User: The target is a thioredoxin domain-containing protein from Bacillales: MKKIETNDSYQSFINNTNVSVLKYEANWCPDCKRLDFFIDDIMTEHNDKKWAQIDIEQFPEITEENDVMGIPSLLIYKEGKKIGHLHSANTKNPDQVKEYLSQFK

The starting design is an 88-residue minibinder: NKNMEKIEEIFKVAKNFKSKKQRRLAPFIYEFLKKLPEFIEGFLDHYEFYYDYLGGDKEKALEITLENYLDLAKKLEELKELYKKYLQ

A model of the two together, with the target as the first chain:
């Protein structure tokens, strides 16, 4: 999964005409590692979408502006607008994530 | 919850310390103690997730869970060292 490393790449990613899924995370987060354990199959099923991850400690302002309160969170963007927000409590198993993503596009 | 009652009591005691530095620690101590039960529950939830996902492989489930929580433990140790430095 591509990592967001700059503010410019973040802006380019969320302004995509495709549906974009941005995973907010940290490298020490056990819940984030659990999501990573099963996310690859979901990414394959949703290869119509763009996928990236962003480190909340590296980008605290972006994290706050998007109302990310817990990690991991999957935020859905299209053409610069946040159109979805899967909160961390709902990222615990594949079915939660698959069901949520099915409503976009 | 019996543990939360004790944590609330500890917080009240810490707020009455004579030292301004010690009183500033009260909300930090409170959040730390409140989070310990969540870490235990989280660890057990992770173990159970991997146990189910891997078809009952206890050793692998525990191995993955421990690896995931090791990075959290390293992060907490880093924060503890920064905290000690701040209090000097």
């Amino acid at each position: 999964m591509k990592k967001i490393e700059t503010n410019d790449s973040y802006q380019s990613f969320i302004n995509n005409t495709n549906v974009s899924v941005l995973k907010y995370e940290a490298n020490w987060c056990p819940d984030c590692k659990r999501l990573d354990f099963f996310i690859d199959d979901i990414m394959t099923e949703h290869n119509d979408k763009k996928w990236a991850q962003i480190d909340i400690e590296q980008f605290p302002e972006i994290t706050e502006e998007n109302d990310v309160m817990g990690i991991p969170s999957l935020l859905i963007y299209k053409e610069g607008k946040k159109i979805g927000h899967l909160h961390s409590a709902n990222t615990k198993n594949p079915d939660q994530v698959k069901e949520y993503l099915s409503q976009f596009k | 919850n019996k543990n939360m009652e004790k944590i609330e009591e500890i917080f009240k005691v810490a707020k009455n310390f004579k030292s301004k530095k010690q009183r500033r620690l009260a909300p930090f101590i409170y959040e730390f103690l409140k989070k310990l039960p969540e870490f235990i529950e989280g660890f057990l939830d992770h173990y159970e997730f991997y146990y189910d996902y891997l078809g009952g492989d206890k050793e692998k489930a525990l191995e993955i869970t421990l690896e995931n929580y090791l990075d959290l433990a390293k992060k907490l140790e880093e924060l503890k060292e920064l905290y000690k430095k701040y209090l000097q």

Where do they meet?

Expert: Binder helix 3 lays H46, F49, Y50 and Y53 across a target patch that includes P30, D31, R34, F37 and F38. Helix 4 meets target W28, P30, K33, F37 and E57. The structures and every change in binding come from computation, not measurement.

User: Does H46N make this binder stickier to the target?

Expert: No, it is predicted to be about equally sticky. Asparagine keeps histidine's hydrogen bond to target D31 but gives up its packing against P30 and R34. A new salt bridge from binder D45 to target R34 may compensate. The starting design stays.

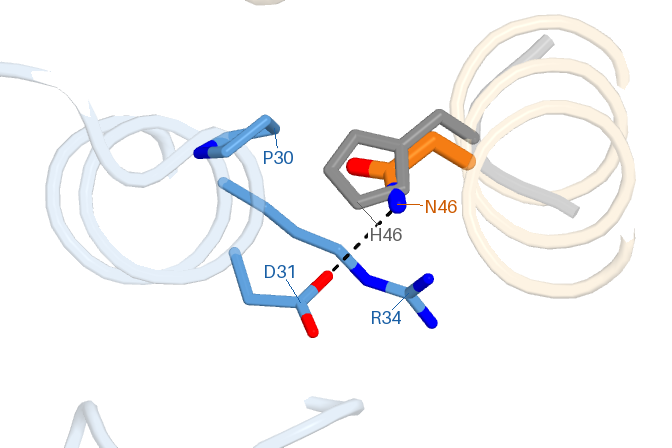
H46N beside target P30, D31 and R34, with the old side chain gray, the new one orange and target residues blue. Each close-up shows one of several predicted models, with close polar atoms joined by dashes; the description keeps to bonds found in a majority of the models.

User: What consequence does K75Y have for binding?

Expert: Essentially none is predicted, so K75 stays. The lysine rests against target W28 and forms a salt bridge with E57. Tyrosine touches both and hydrogen-bonds to E57, apparently a fair exchange. Binder D45 also gains a salt bridge to target K92, and binder H46 a hydrogen bond to the backbone of target P30.

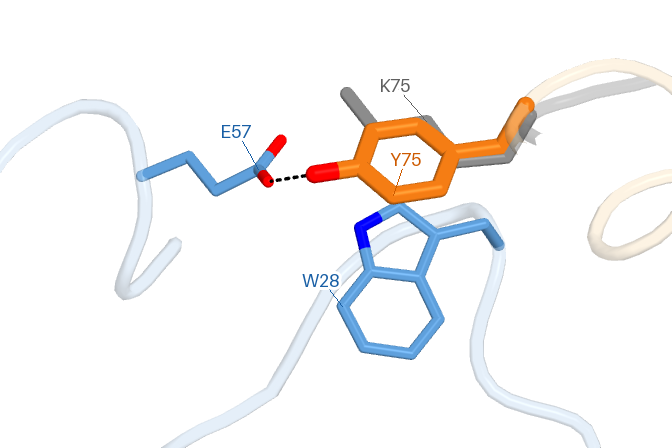
K75Y with target W28 and E57.

User: Does D71N weaken binding?

Expert: No, predicted binding looks unaffected, and the edit is not kept. Aspartate lies against target K33 and pairs with its charge, while neutral asparagine only grazes N27, W28 and K33. The salt bridge seems dispensable, though new packing of binder L54 against target F37 may offset its loss.

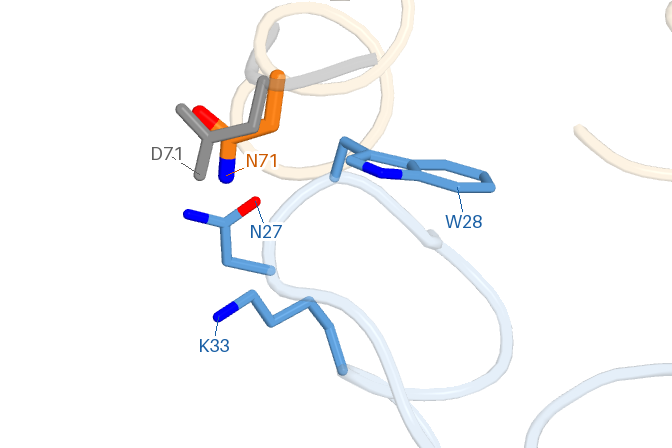
D71N with target N27, W28 and K33.

User: Any binding penalty from D71P?

Expert: None; it's a large predicted bonus, and this candidate becomes the best design so far. Proline loses the salt bridge but still touches target K33 and adds W28. Proline rings often sit well against aromatic ones, which may explain the gain despite proline's usual cost in a helix. Meanwhile, binder N68 loses contact with target P30, and binder L72 with target W28.

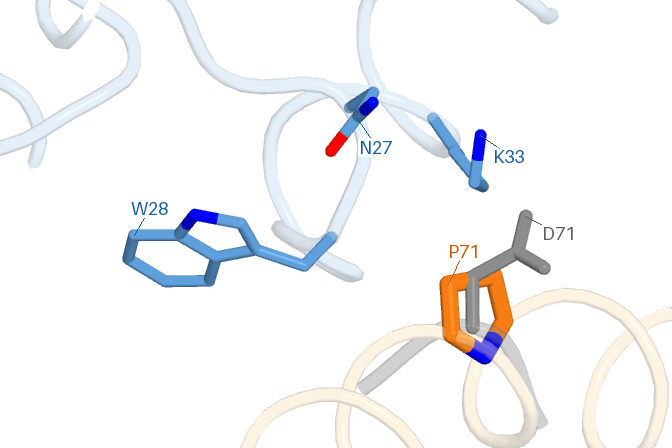
D71P with target N27, W28 and K33.

User: With P71 in place, does L54M make the binder stickier?

Expert: No, it is predicted to be far less sticky. Leucine, on helix 3, only brushes target F37, and methionine makes no lasting contact, while binder D45 gains a salt bridge to target K92. These contacts don't explain so large a drop.

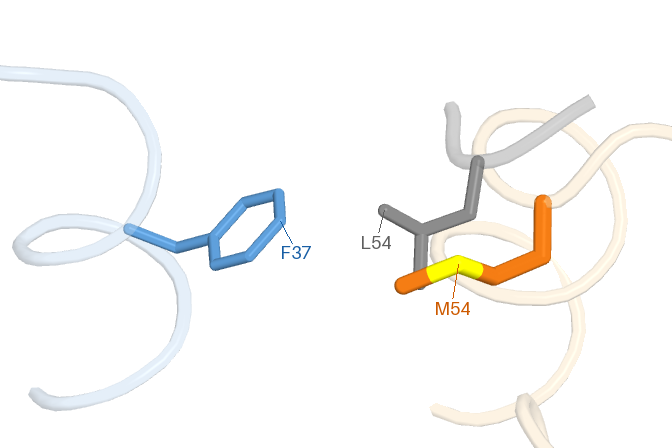
L54M with target F37.

User: What does N68Q do to binding?

Expert: Predicted binding becomes much weaker. Asparagine on helix 4 sits against target K33, whereas the glutamine candidate cannot be placed reliably on the target. The amide group is the same, so the extra length may be the trouble.

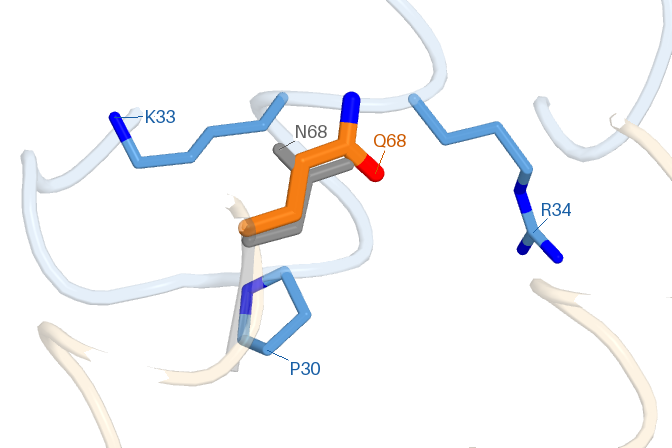
N68Q with target P30, K33 and R34.

User: Does F49T weaken binding?

Expert: Yes, in the prediction it does. Phenylalanine spans target R34, F37, F38 and N93, but threonine reaches only R34. A small side chain probably leaves the target's aromatic patch poorly covered, even though binder H46 adds packing against target D31.

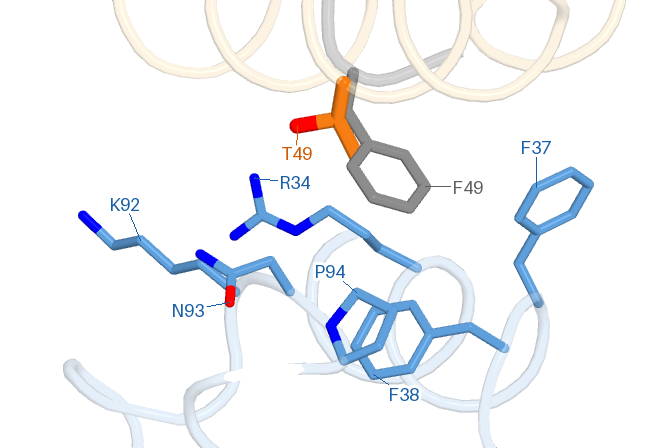
F49T with target R34, F37, F38 and N93.

User: Any binding penalty from Y50H?

Expert: Yes, a penalty is predicted. Tyrosine lies against target R34 and F37, and histidine keeps only F37. The smaller ring seems unable to bridge the two.

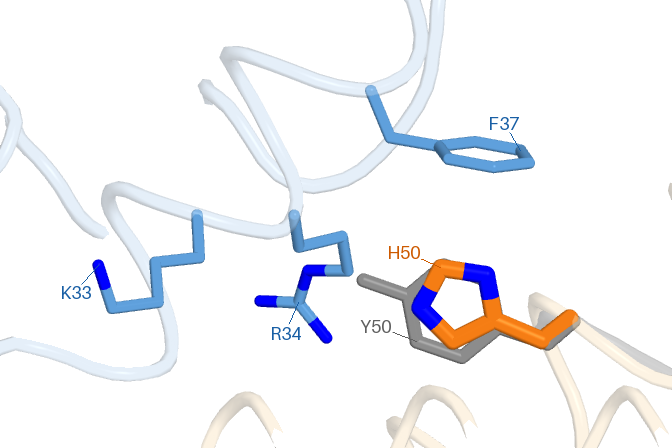
Y50H with target K33, R34 and F37.

User: Does P71I make the binder stickier?

Expert: No, it is modelled as far less sticky, so P71 stays. Isoleucine keeps proline's contact with target W28 but loses K33. Packing shifts further away too: binder F49 leaves target F37, binder L54 and I64 meet it, and binder Y53 reaches target F38. This suggests that proline's shape matters more than simply being nonpolar.

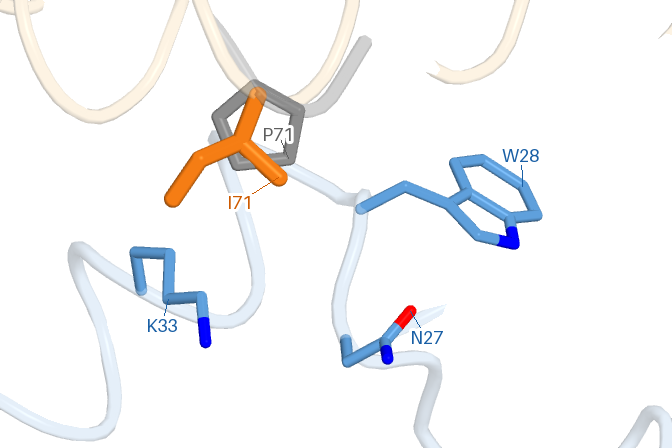
P71I with target N27, W28 and K33.

User: What consequence does D45Y have?

Expert: Binding is computed to be much weaker. Aspartate on helix 3 only skims target R34, while tyrosine settles against K92. Losing a negative charge near these positive residues may cost more than the new packing returns.

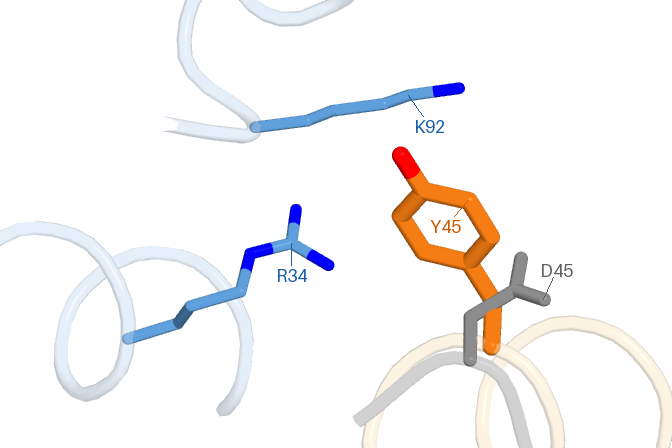
D45Y with target R34 and K92.

User: Does Y50R weaken binding?

Expert: Yes, predicted binding falls sharply. Tyrosine's fit against target R34 and F37 gives way to a complex too uncertain to interpret. Plausibly, arginine removes an aromatic partner for F37 and puts a repelling charge beside R34.

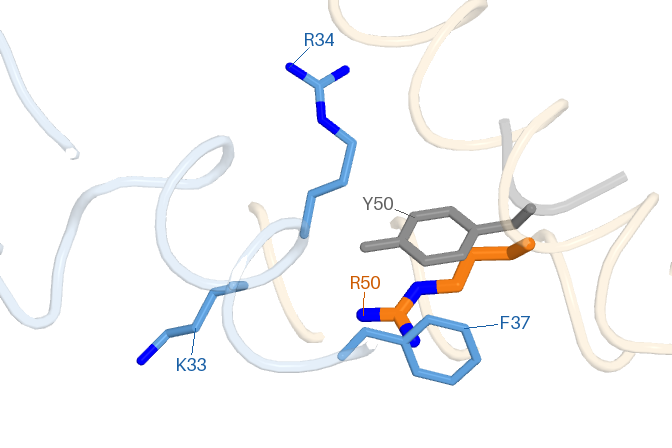
Y50R with target K33, R34 and F37.

User: Any penalty from K75W?

Expert: Yes, a large predicted one. Lysine's packing against target W28 and salt bridge to E57 both go, and tryptophan finds no stable contact. Binder I64 and N68 pick up target F37 and P30, respectively, without rescuing it. Tyrosine is tolerated here in the starting design, so the likely problem is losing those partners rather than having an aromatic ring.

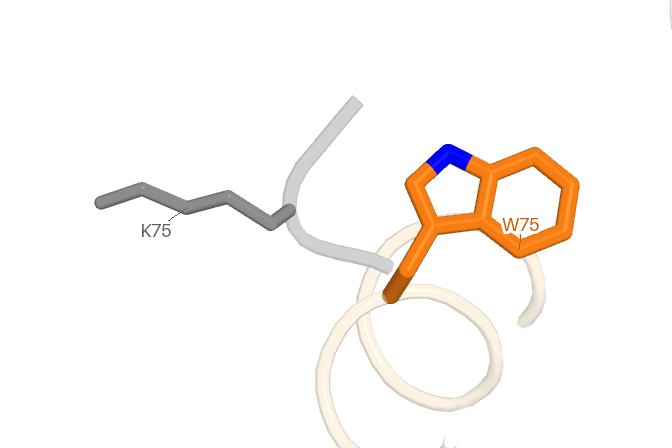
K75W, with the old binder laid onto the new pose and no target residue close enough to draw.

User: Does Y50E make the binder stickier?

Expert: No, it is expected to be far less sticky, and no dependable bound arrangement emerges. Glutamate could in principle pair with target R34, but it lacks the ring that covers R34 and F37. With both charges faring worse than histidine, this position appears to need an aromatic surface.

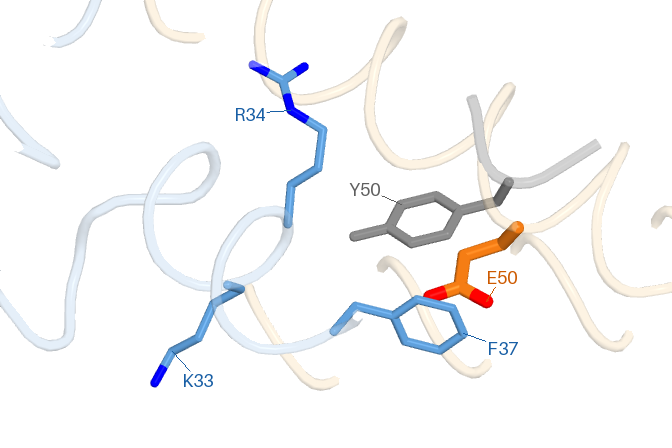
Y50E with target K33, R34 and F37.

User: How does F49K affect binding?

Expert: Predicted binding becomes much weaker. Of phenylalanine's target partners, lysine retains only R34, and its charge probably suits neither that arginine nor the nonpolar F37 and F38. Binder Y53 gains target F38 and P94, and binder D45 pairs with target R34, but that is not enough.

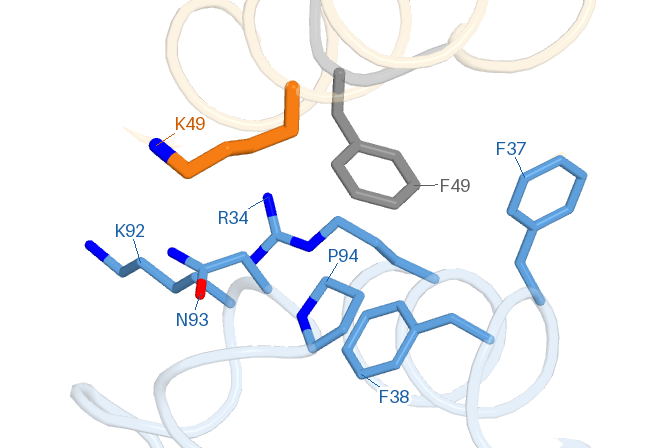
F49K with target R34, F37, F38, N93 and P94.

User: Does H46D weaken binding?

Expert: No, computed binding looks unaffected, and H46 stays. Aspartate gives up histidine's packing and hydrogen bond and sits near the like charge of target D31. However, both it and binder D45 form salt bridges with target R34, so gains and losses may cancel.

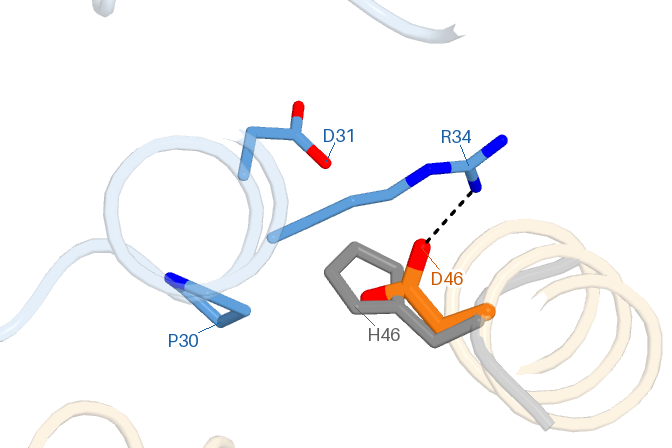
H46D with target P30, D31 and R34.

User: Any binding penalty from F49D?

Expert: Yes, a heavy one is predicted. Aspartate touches target R34 and forms a salt bridge with it, but abandons F37, F38 and N93. A charge pair apparently cannot replace phenylalanine's coverage of that patch.

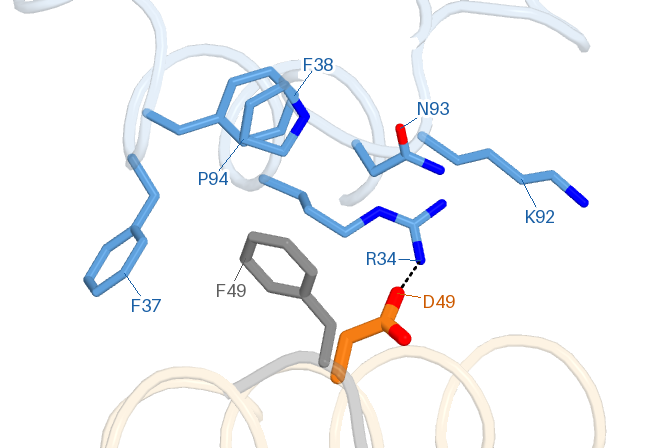
F49D with target R34, F37, F38 and N93.

User: Does I40S make the binder stickier?

Expert: Yes, it is predicted to be stickier, and this candidate, which also carries P71, becomes the best design so far. Neither isoleucine nor serine at this helix 3 position has a persistent target contact. Binder L72 regains its packing against target W28, so the effect may be indirect, though the contacts don't show how it arises.

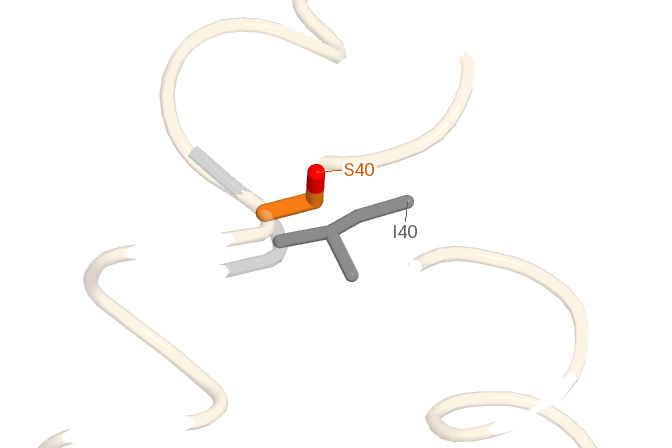
I40S, with no target residue close enough to draw.

User: What consequence does H46N have with S40 and P71 present?

Expert: Predicted binding is about unchanged, so H46 remains. As before, asparagine holds the hydrogen bond to target D31 and loses the packing against P30 and R34, while binder D45 forms a possibly compensating salt bridge with target R34.

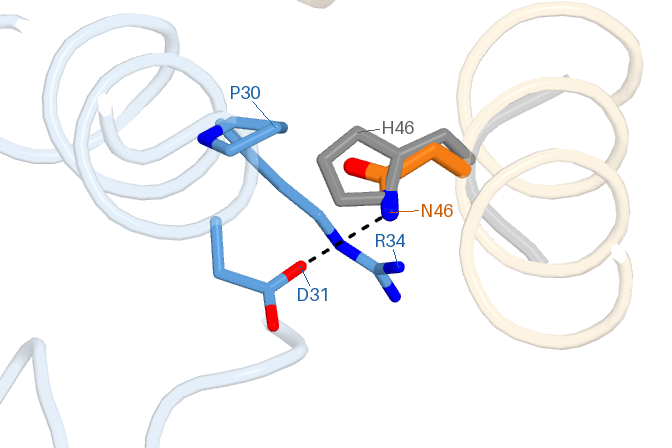
H46N with target P30, D31 and R34.

User: Which design comes out best overall?

Expert: The one carrying D71P and I40S, predicted to bind far better than the start, with a confidently modelled interface: NKNMEKIEEIFKVAKNFKSKKQRRLAPFIYEFLKKLPEFSEGFLDHYEFYYDYLGGDKEKALEITLENYLPLAKKLEELKELYKKYLQ

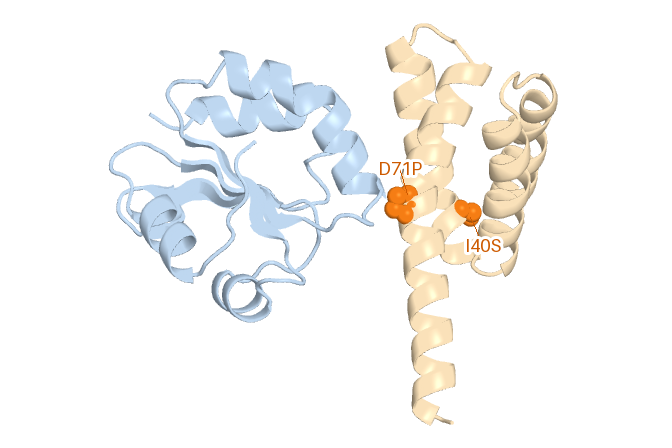
The whole final complex, with the target pale blue, the binder pale orange and the side chains of binder S40 and P71 as orange spheres.

User: What does this target want from a binder?

Expert: On helix 3, the predictions favor large aromatic side chains: binder F49 over target R34, F37 and F38, and binder Y50 over target R34 and F37. Smaller polar or charged replacements fare worse at both. Binder position 46, beside target D31 and R34, is more forgiving and accepts histidine, asparagine or aspartate.

On helix 4, they favor proline at 71 against target W28 and K33, asparagine at 68 against K33, and a side chain at 75, such as lysine, that reaches both W28 and E57. Binder L72 packs against target W28 and P30 and shares a backbone hydrogen bond with W28. Binder Y53 and Y69 cover target F37 and P30, respectively, though no edit tests them or L72.

The predictions argue against glutamine at binder position 68, isoleucine at 71 and tryptophan at 75. Binder positions with little direct contact matter too: the predictions favor serine over isoleucine at 40, aspartate over tyrosine at 45, and leucine over methionine at 54.